Mutating a nanobody against nicotinate-nucleotide adenylyltransferase

The target was nicotinate-nucleotide adenylyltransferase from Zooshikellaceae: MTQDSIGVFGSAFNPPTCGHLDAIKQAAPHFTTILLLPAAAHAFNKQMLDFHSRLALLKCFVKDLPKLSCKIEICGIEQDMLSNHPQKPVYTYDVLKLLSEQYAPSAKVQFILGPDNAKPEIWQKFYKADEIKQQWGTFVVQEQEAVRSTLAREKLQSFYKAEDEKRTHIHQQLSKILTPGVLHYIQQHQLYQA

The starting binder was a nanobody: QVQLQESGGGLVQPGGSLRLSCAASGSTFRFYGMGWYRQTPGNQRELVATIFGLDDTKYADSLKGRFTISRENAENTVYLQMNSLKPEDTAIYYCKYKSIILGGGPTDYWGQGTQVTVSS

In silico complex, binder last:
């Protein structure tokens, strides 16, 4: 009998991009379920949208996903942890511990990690990084999410500032970075202005 | 879907004790966050206690020390032990479950409520 496997994919999803899509497609054959974990809304955010807006975008993103070999679910555990203890940081170790308790013994939990975060000097900054690898393990994908979400936000600001003649070109560039439902939602609500 | 079944309410004298139970079931149940709320006529439901994960508990400030929320390990049941009951504790007590899985359906589930009456 094969035990179910749960991949935990944490990100700000600010916004979700085709880079996240690529990471999910890489991971999908290795898990029965991938949990998408939008980061909690911390007070020190620079341009991070509130949790409700990022959740709405992530729901659009999930609807845009192609047919995959695994189930994709959105998990709000980080925001719940922050709401329950507003003065305590939300650590990946604590998230994985709670999720593992939720799904064990019927399923194993593994952390999905981008290649930049897999670099030893970055990974060692994770709270209890060695324990995370030992208890749950990591699945490393080829994705640089922070760069790709940053690119999307920069292109959106250019789109809002552009003359009408240039907007079609910038929109074409955005459609290569963002999935259709995400881009539509952003435009409908004029998100990421400024 | 998640279903919640409360039990353990009733009539008790001041100073007495009651233990409420809330059993959770359903194919989409994930045991993550559960709690107790109470409501008197004409008022909004107020927090009594929550339990997050296995043992992360939180109480309304005025009730701490008299009420204890707990769950059995690996059980889908939470309990509320209510001691030193006062007439002011008379209310309908509701169990609440909040799903950690977002999208598609409701995230908050409520039980039917169980009446607690504290009267001499």
């Amino acid at each position: 009998m094969t035990q179910d496997s749960i991949g935990v994919f944490g990100s700000a999803f600010n916004p979700p991009t085709c880079g996240h899509l690529d990471a999910i497609k890489q991971a999908a054959p290795h898990f029965t379920t991938i949990l998408l974990l939008p980061a909690a809304a911390h007070a020190f955010n620079k341009q991070m949208l509130d949790f409700h807006s990022r959740l709405a975008l992530l729901k659009c993103f999930v609807k845009d996903l192609p047919k995959l070999s695994c189930k994709i679910e959105i998990c709000g555990i980080e925001q719940d942890m922050l709401s329950n203890h507003p003065q305590k940081p939300v650590y990946t170790y604590d998230v994985l511990k709670l999720l593992s308790e939720q799904y064990a013994p019927s399923a194993k939990v593994q952390f999905i990690l981008g290649p930049d975060n897999a670099k030893p000097e970055i990974w060692q900054k994770f709270y209890k990084a060695d324990e995370i690898k030992q208890q749950w393990g990591t699945f490393v994908v080829q994705e640089q999410e922070a760069v790709r979400s940053t690119l999307a936000r920069e292109k959106l600001q250019s789109f809002y500032k552009a003359e009408d003649e240039k907007r079609t070109h910038i929109h074409q560039q955005l459609s290569k970075i963002l999935t259709p439902g995400v881009l539509h939602y952003i435009q409908q609500h004029q998100l990421y202005q400024a | 879907q998640v279903q919640l079944q409360e039990s353990g309410g009733g009539l008790v004298q001041p100073g007495g004790s009651l233990r409420l139970s809330c059993a959770a079931s359903g194919s989409t149940f994930r045991f993550y966050g559960m709690g107790w709320y109470r409501q008197t006529p004409g008022n909004q439901r107020e927090l009594v206690a929550t339990i997050f994960g296995l043992d992360d508990t939180k109480y309304a400030d005025s009730l701490k020390g008299r009420f204890t929320i707990s769950r059995e390990n690996a059980e889908n049941t939470v309990y509320l032990q209510m001691n030193s009951l006062k007439p002011e504790d008379t209310a309908i007590y509701y169990c609440k479950y909040k799903s950690i899985i977002l999208g598609g359906g409701p995230t908050d589930y409520w039980g039917q409520g169980t009446q607690v009456t504290v009267s001499s």

Numbering is sequential along each chain and follows no antibody scheme. The site comprised a target strand, Glu73 to Cys75, and neighbouring helices and loops. The binder's CDR3 loop made backbone hydrogen bonds to target Ile74 and Gly76, CDR1 lay against target Ile77, Leu98, Gln102 and Tyr103, and CDR2 reached target Asp80, Met81 and Asn84. All structures and binding outcomes here were predicted rather than measured.

The first candidate combined L54S and I101L, and the binder ended up with weaker predicted binding. Binder Leu54 had rested against target Glu101, which the small serine only grazed, while position 101 kept its contact with target Glu73. Lost packing at 54 was the likelier cause, though neither mutation was isolated.

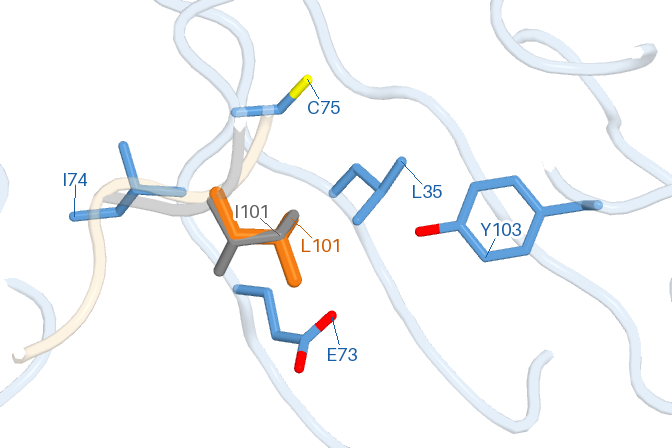
I101L near target Glu73 and Cys75, with the old side chain gray, the new one orange and target residues blue. In every panel, a dashed line is a polar contact in that particular model; the discussion ignores those that don't recur across predictions.

The pair I100F and L102F was predicted to be binding-neutral. Binder Phe100 reached beyond target Cys75 to Ile77, Leu99, Gln102 and Tyr103, while binder Phe102 reproduced the leucine's contacts. The broader contact brought no evident benefit, so the parent sequence, meaning the best design so far, stayed.

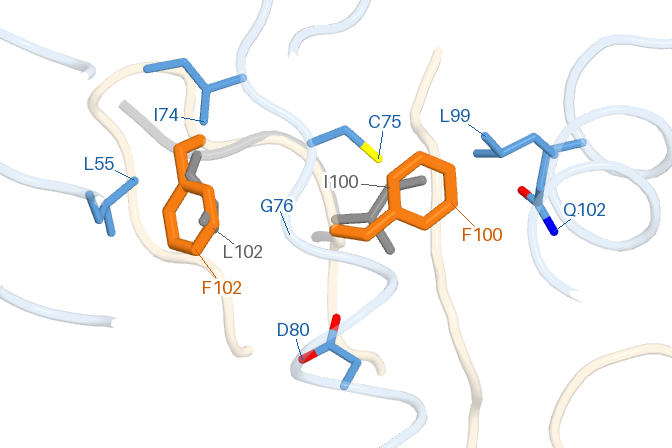
I100F and L102F beside target Leu55, Ile74, Cys75 and Leu99.

G33R with F52L was expected to raise affinity greatly. Binder Gly33 had lacked a stable partner, whereas Arg33 formed a salt bridge with target Asp80 and lay against Asn84. As the binder repositioned, its residue 52 left target Asp80 and Met81 for the hydrophobic Ile77. Both side chains plausibly found better-matched chemistry, and both entered the parent sequence.

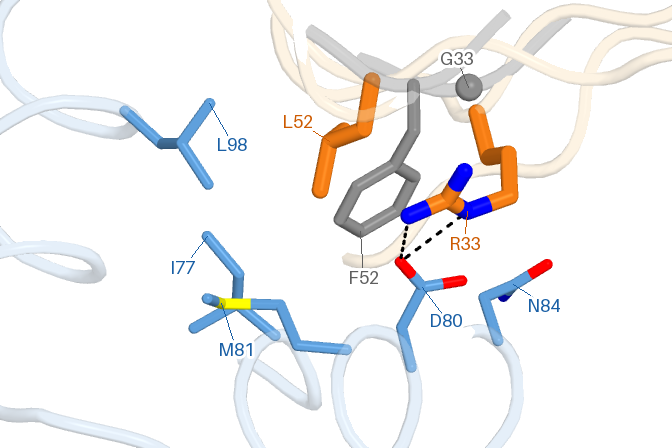
G33R and F52L with target Ile77, Asp80, Met81 and Asn84.

F31L was evaluated next, and in the model it bound more weakly than the parent sequence. Binder Phe31 had nestled against target Leu99, Gln102 and Tyr103, but leucine held no lasting contact, suggesting that the larger ring engaged this patch more reliably.

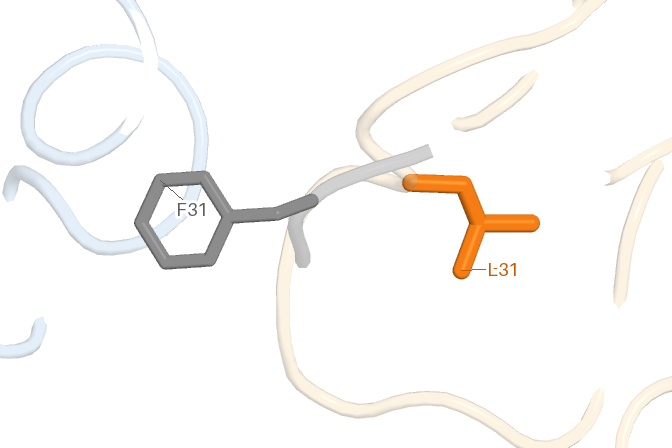
F31L, with the earlier binder superimposed on the new pose.

With R33H, predicted binding ended up far worse. Histidine could hydrogen-bond to target Asp80, but the salt bridge disappeared. Being shorter and mostly uncharged, it was probably a poor substitute for arginine opposite a carboxylate.

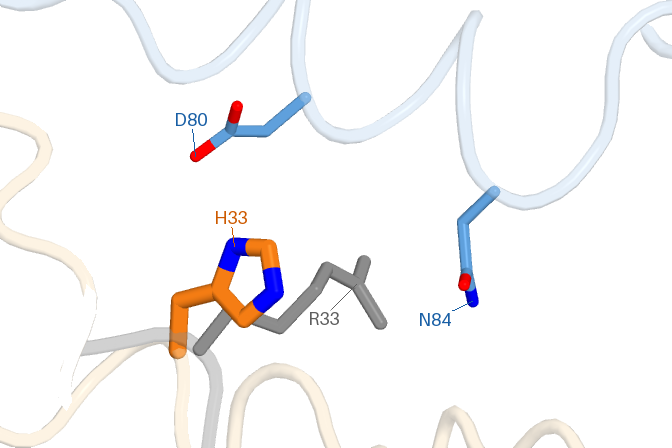
R33H facing target Asp80 and Asn84.

L52H with L54K was a large loss for predicted binding. Binder residue 52 traded hydrophobic contact with target Ile77 for a hydrogen bond to Asn84, and binder Phe31 left target Gln102 and Tyr103. Binder residue 54 only brushed target Glu101 before and after, so histidine seemed the likelier cause.

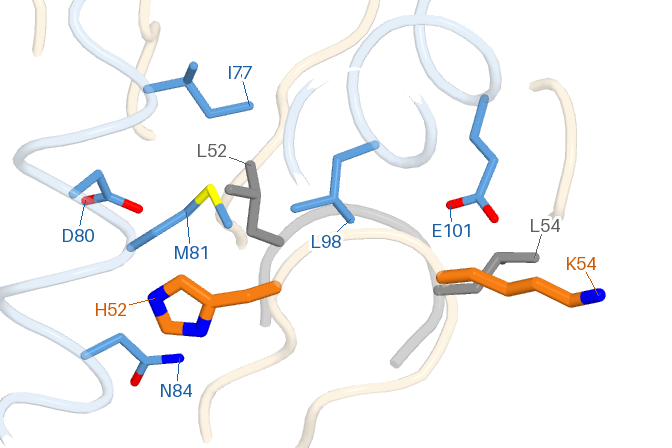
L52H and L54K near target Ile77, Asn84 and Glu101.

Together, R33S and L54M were expected to lower affinity. Binder Met54 gained packing and a backbone hydrogen bond with target Glu101, but binder Ser33 lost the arginine's hold on target Asp80 and Asn84. The new contacts apparently could not repay the missing salt bridge.

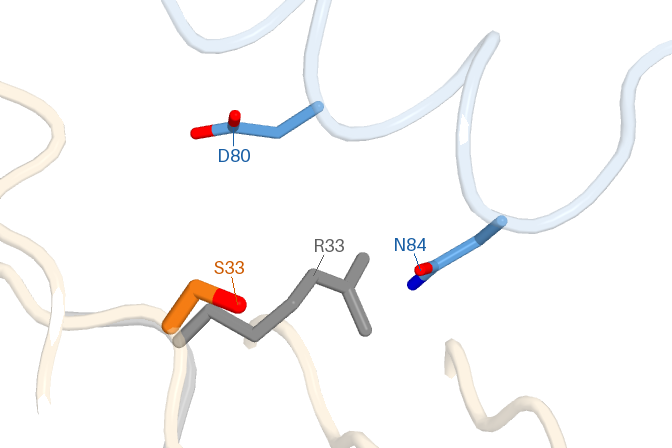
R33S beside target Asp80 and Asn84.

A candidate carrying L52F and T57K was computed to bind more weakly than the parent sequence. The restored phenylalanine left target Ile77 for Asp80, Met81, Asn84 and Leu98, while binder Arg33 lost its packing against target Asp80 and Asn84. The ring may have competed with arginine for space, although T57K also removed a faint contact with target His85.

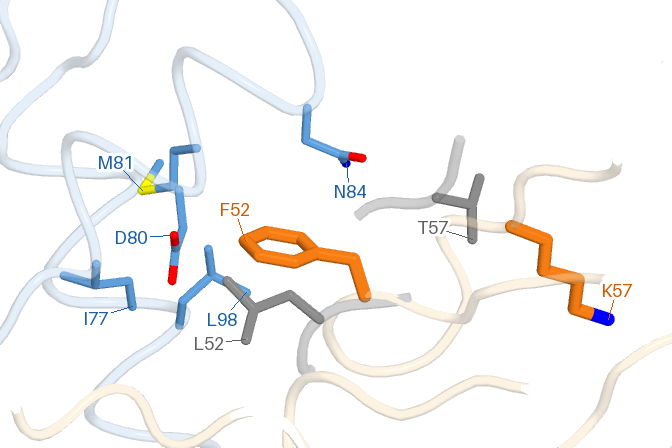
L52F and T57K with target Ile77, Asp80, Met81 and Asn84.

As for R33N with I100Q, modelled binding came out far worse. Binder Asn33 scarcely reached target Asp80. Binder Gln100 kept its backbone bond to target Gly76 and added a hydrogen bond to Gln102, but gave up packing on Ile77 and Asp80. The pose moved, and both lost charge and lost hydrophobic surface may have contributed.

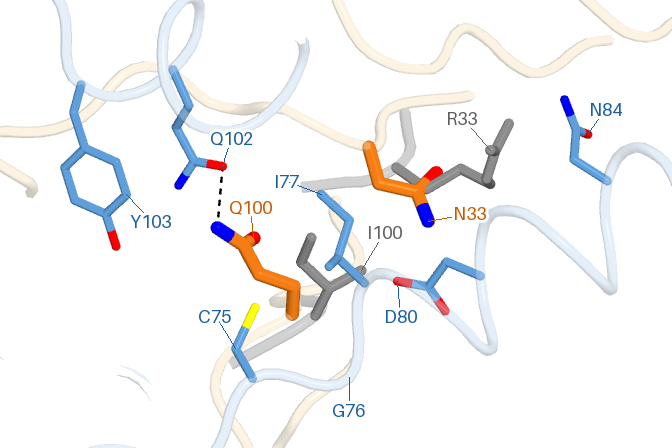
R33N and I100Q among target Gly76, Ile77, Asp80 and Gln102.

Combining F31L and L102S was roughly neutral for predicted binding. Binder Ser102 lost the leucine's packing against target Phe51, Leu55 and Gly76 but preserved the backbone bond to Ile74, suggesting that the backbone mattered more here. This time binder Leu31 stayed against target Gln102 and Tyr103, though the contacts did not reveal why. Neither mutation was kept.

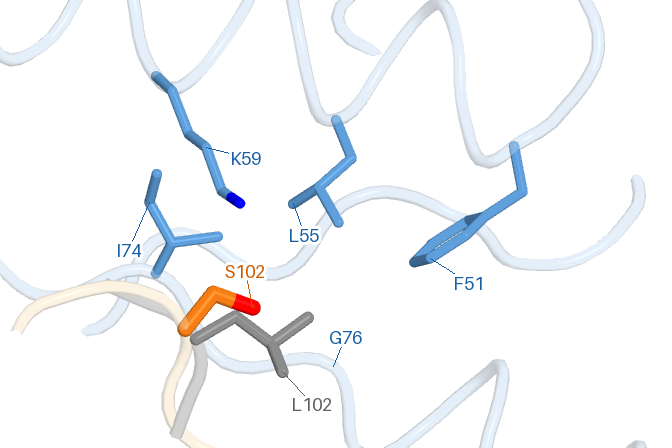
L102S near target Phe51, Leu55, Ile74 and Gly76.

G53S was expected to lower affinity sharply. Binder Gly53 had only skimmed target Leu98, Glu101 and Gln102, and serine skimmed just Glu101. Yet the binder shifted, and its Phe31 and Arg33 both lost packing. Glycine may have allowed a close approach or a backbone shape that side chains disfavor.

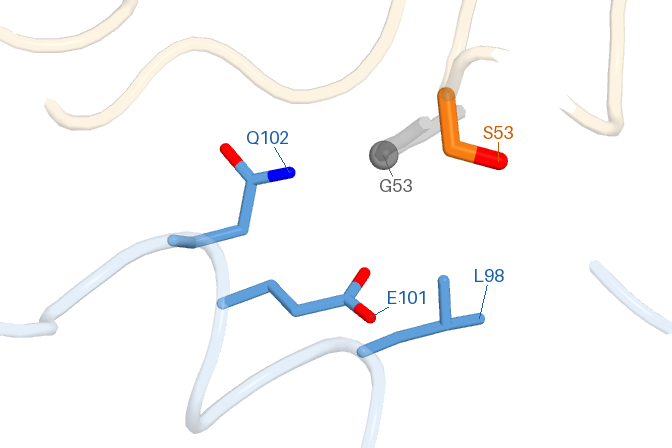
G53S beside target Leu98, Glu101 and Gln102.

F31D and G53F were evaluated together, and predicted binding was much weaker than for the parent sequence. In an altered pose, binder Phe53 found target Met81 and Leu98, but binder Asp31 abandoned target Leu99, Gln102 and Tyr103. A carboxylate probably suited that partly hydrophobic patch poorly, though losing glycine could also have hurt.

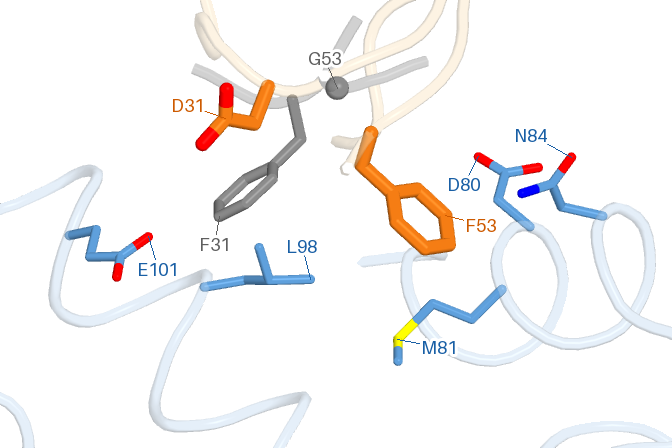
F31D and G53F near target Met81 and Leu98, with the earlier binder overlaid on the new pose.

With G53K, the binder ended up worse in predicted binding. Lysine made only glancing contact with target Leu98 and Glu101, while binder Lys98 gained a salt bridge to target Asp80. These contacts did not explain the loss, but it fitted a preference for glycine.

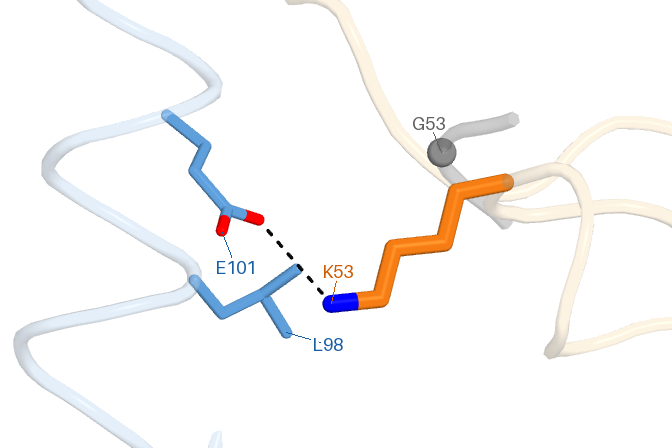
G53K near target Leu98 and Glu101, with the earlier binder overlaid on the new pose.

I100L with L102V was a gain for predicted binding, and both joined the parent sequence. Binder Leu100 kept target Ile77 and Asp80 but released Cys75, which binder Phe31 picked up. Binder Val102 kept target Leu55 and Ile74 while releasing Phe51 and Gly76. The backbone bonds survived, so these similar aliphatic shapes may simply have seated the loop better.

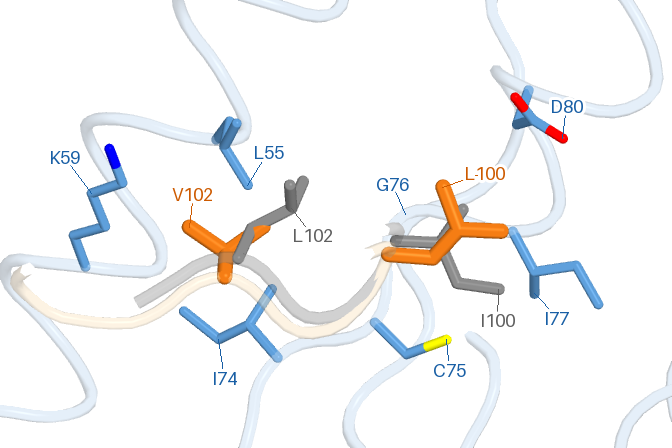
I100L and L102V along target Leu55, Ile74, Gly76 and Ile77.

Y32N was expected to raise affinity and was also carried forward. Asparagine retained the tyrosine's backbone hydrogen bond to target Gln102. Nearby, binder Phe29 settled against target Gln102 and Tyr103, binder Leu52 gained a backbone bond to target Gln102, and binder Arg30 no longer sat near the like-charged target Lys71. The smaller residue probably helped indirectly, by letting its neighbours rearrange.

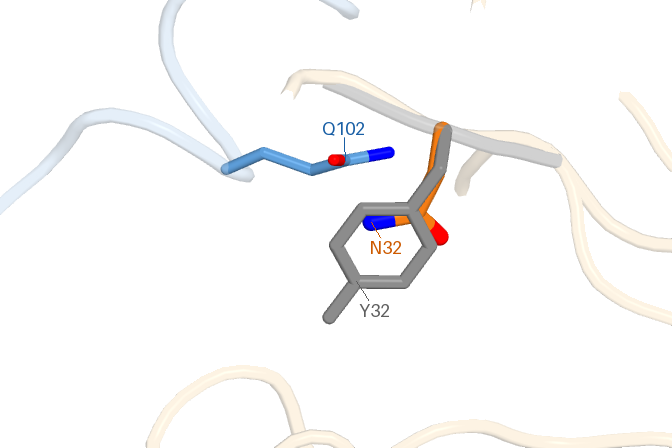
Y32N beside target Gln102.

The candidate with L52P was modelled to bind far more weakly than the parent sequence. Binder Leu52 had contacted target Ile77 and Leu98 and bonded through its backbone to Gln102, whereas proline merely grazed target Asn84 in a shifted pose. Proline restricts the backbone and lacks an amide hydrogen, either of which could have disrupted the loop.

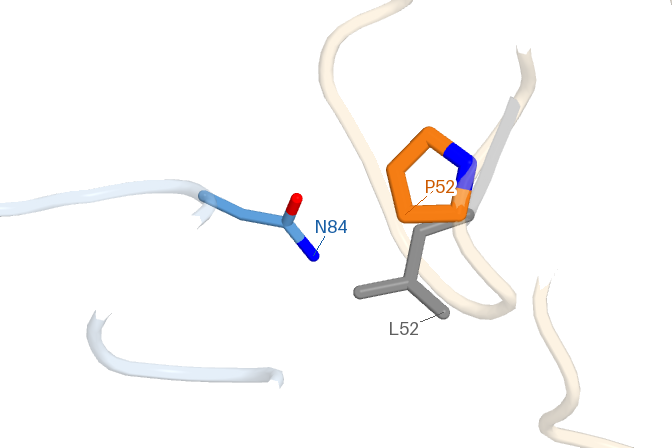
L52P near target Asn84, with the earlier binder superimposed on the new pose.

The best design carried Y32N, G33R, F52L, I100L and L102V. Its interface was modelled with confidence, and it was predicted to bind far better than the starting nanobody.

Its sequence was: QVQLQESGGGLVQPGGSLRLSCAASGSTFRFNRMGWYRQTPGNQRELVATILGLDDTKYADSLKGRFTISRENAENTVYLQMNSLKPEDTAIYYCKYKSLIVGGGPTDYWGQGTQVTVSS

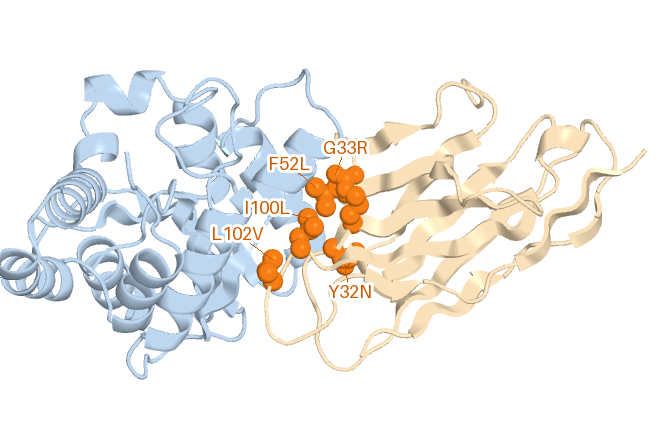
The whole final complex, with the target pale blue, the binder pale orange and the mutated side chains as orange spheres.

Overall, the predictions favored a binder with arginine at 33 to pair with target Asp80, leucine at 52 against target Ile77 and Leu98, and phenylalanine at 31 over target Leu99, Gln102 and Tyr103. They preferred glycine at binder position 53 and asparagine over tyrosine at 32. Binder positions 100 and 102 held target Gly76 and Ile74 through the backbone and tolerated some variety, with leucine and valine the best pair tried. The changes to avoid were removing the long positive side chain at 33, placing a ring at 52, adding a side chain at 53 and, less certainly, putting an acid at 31.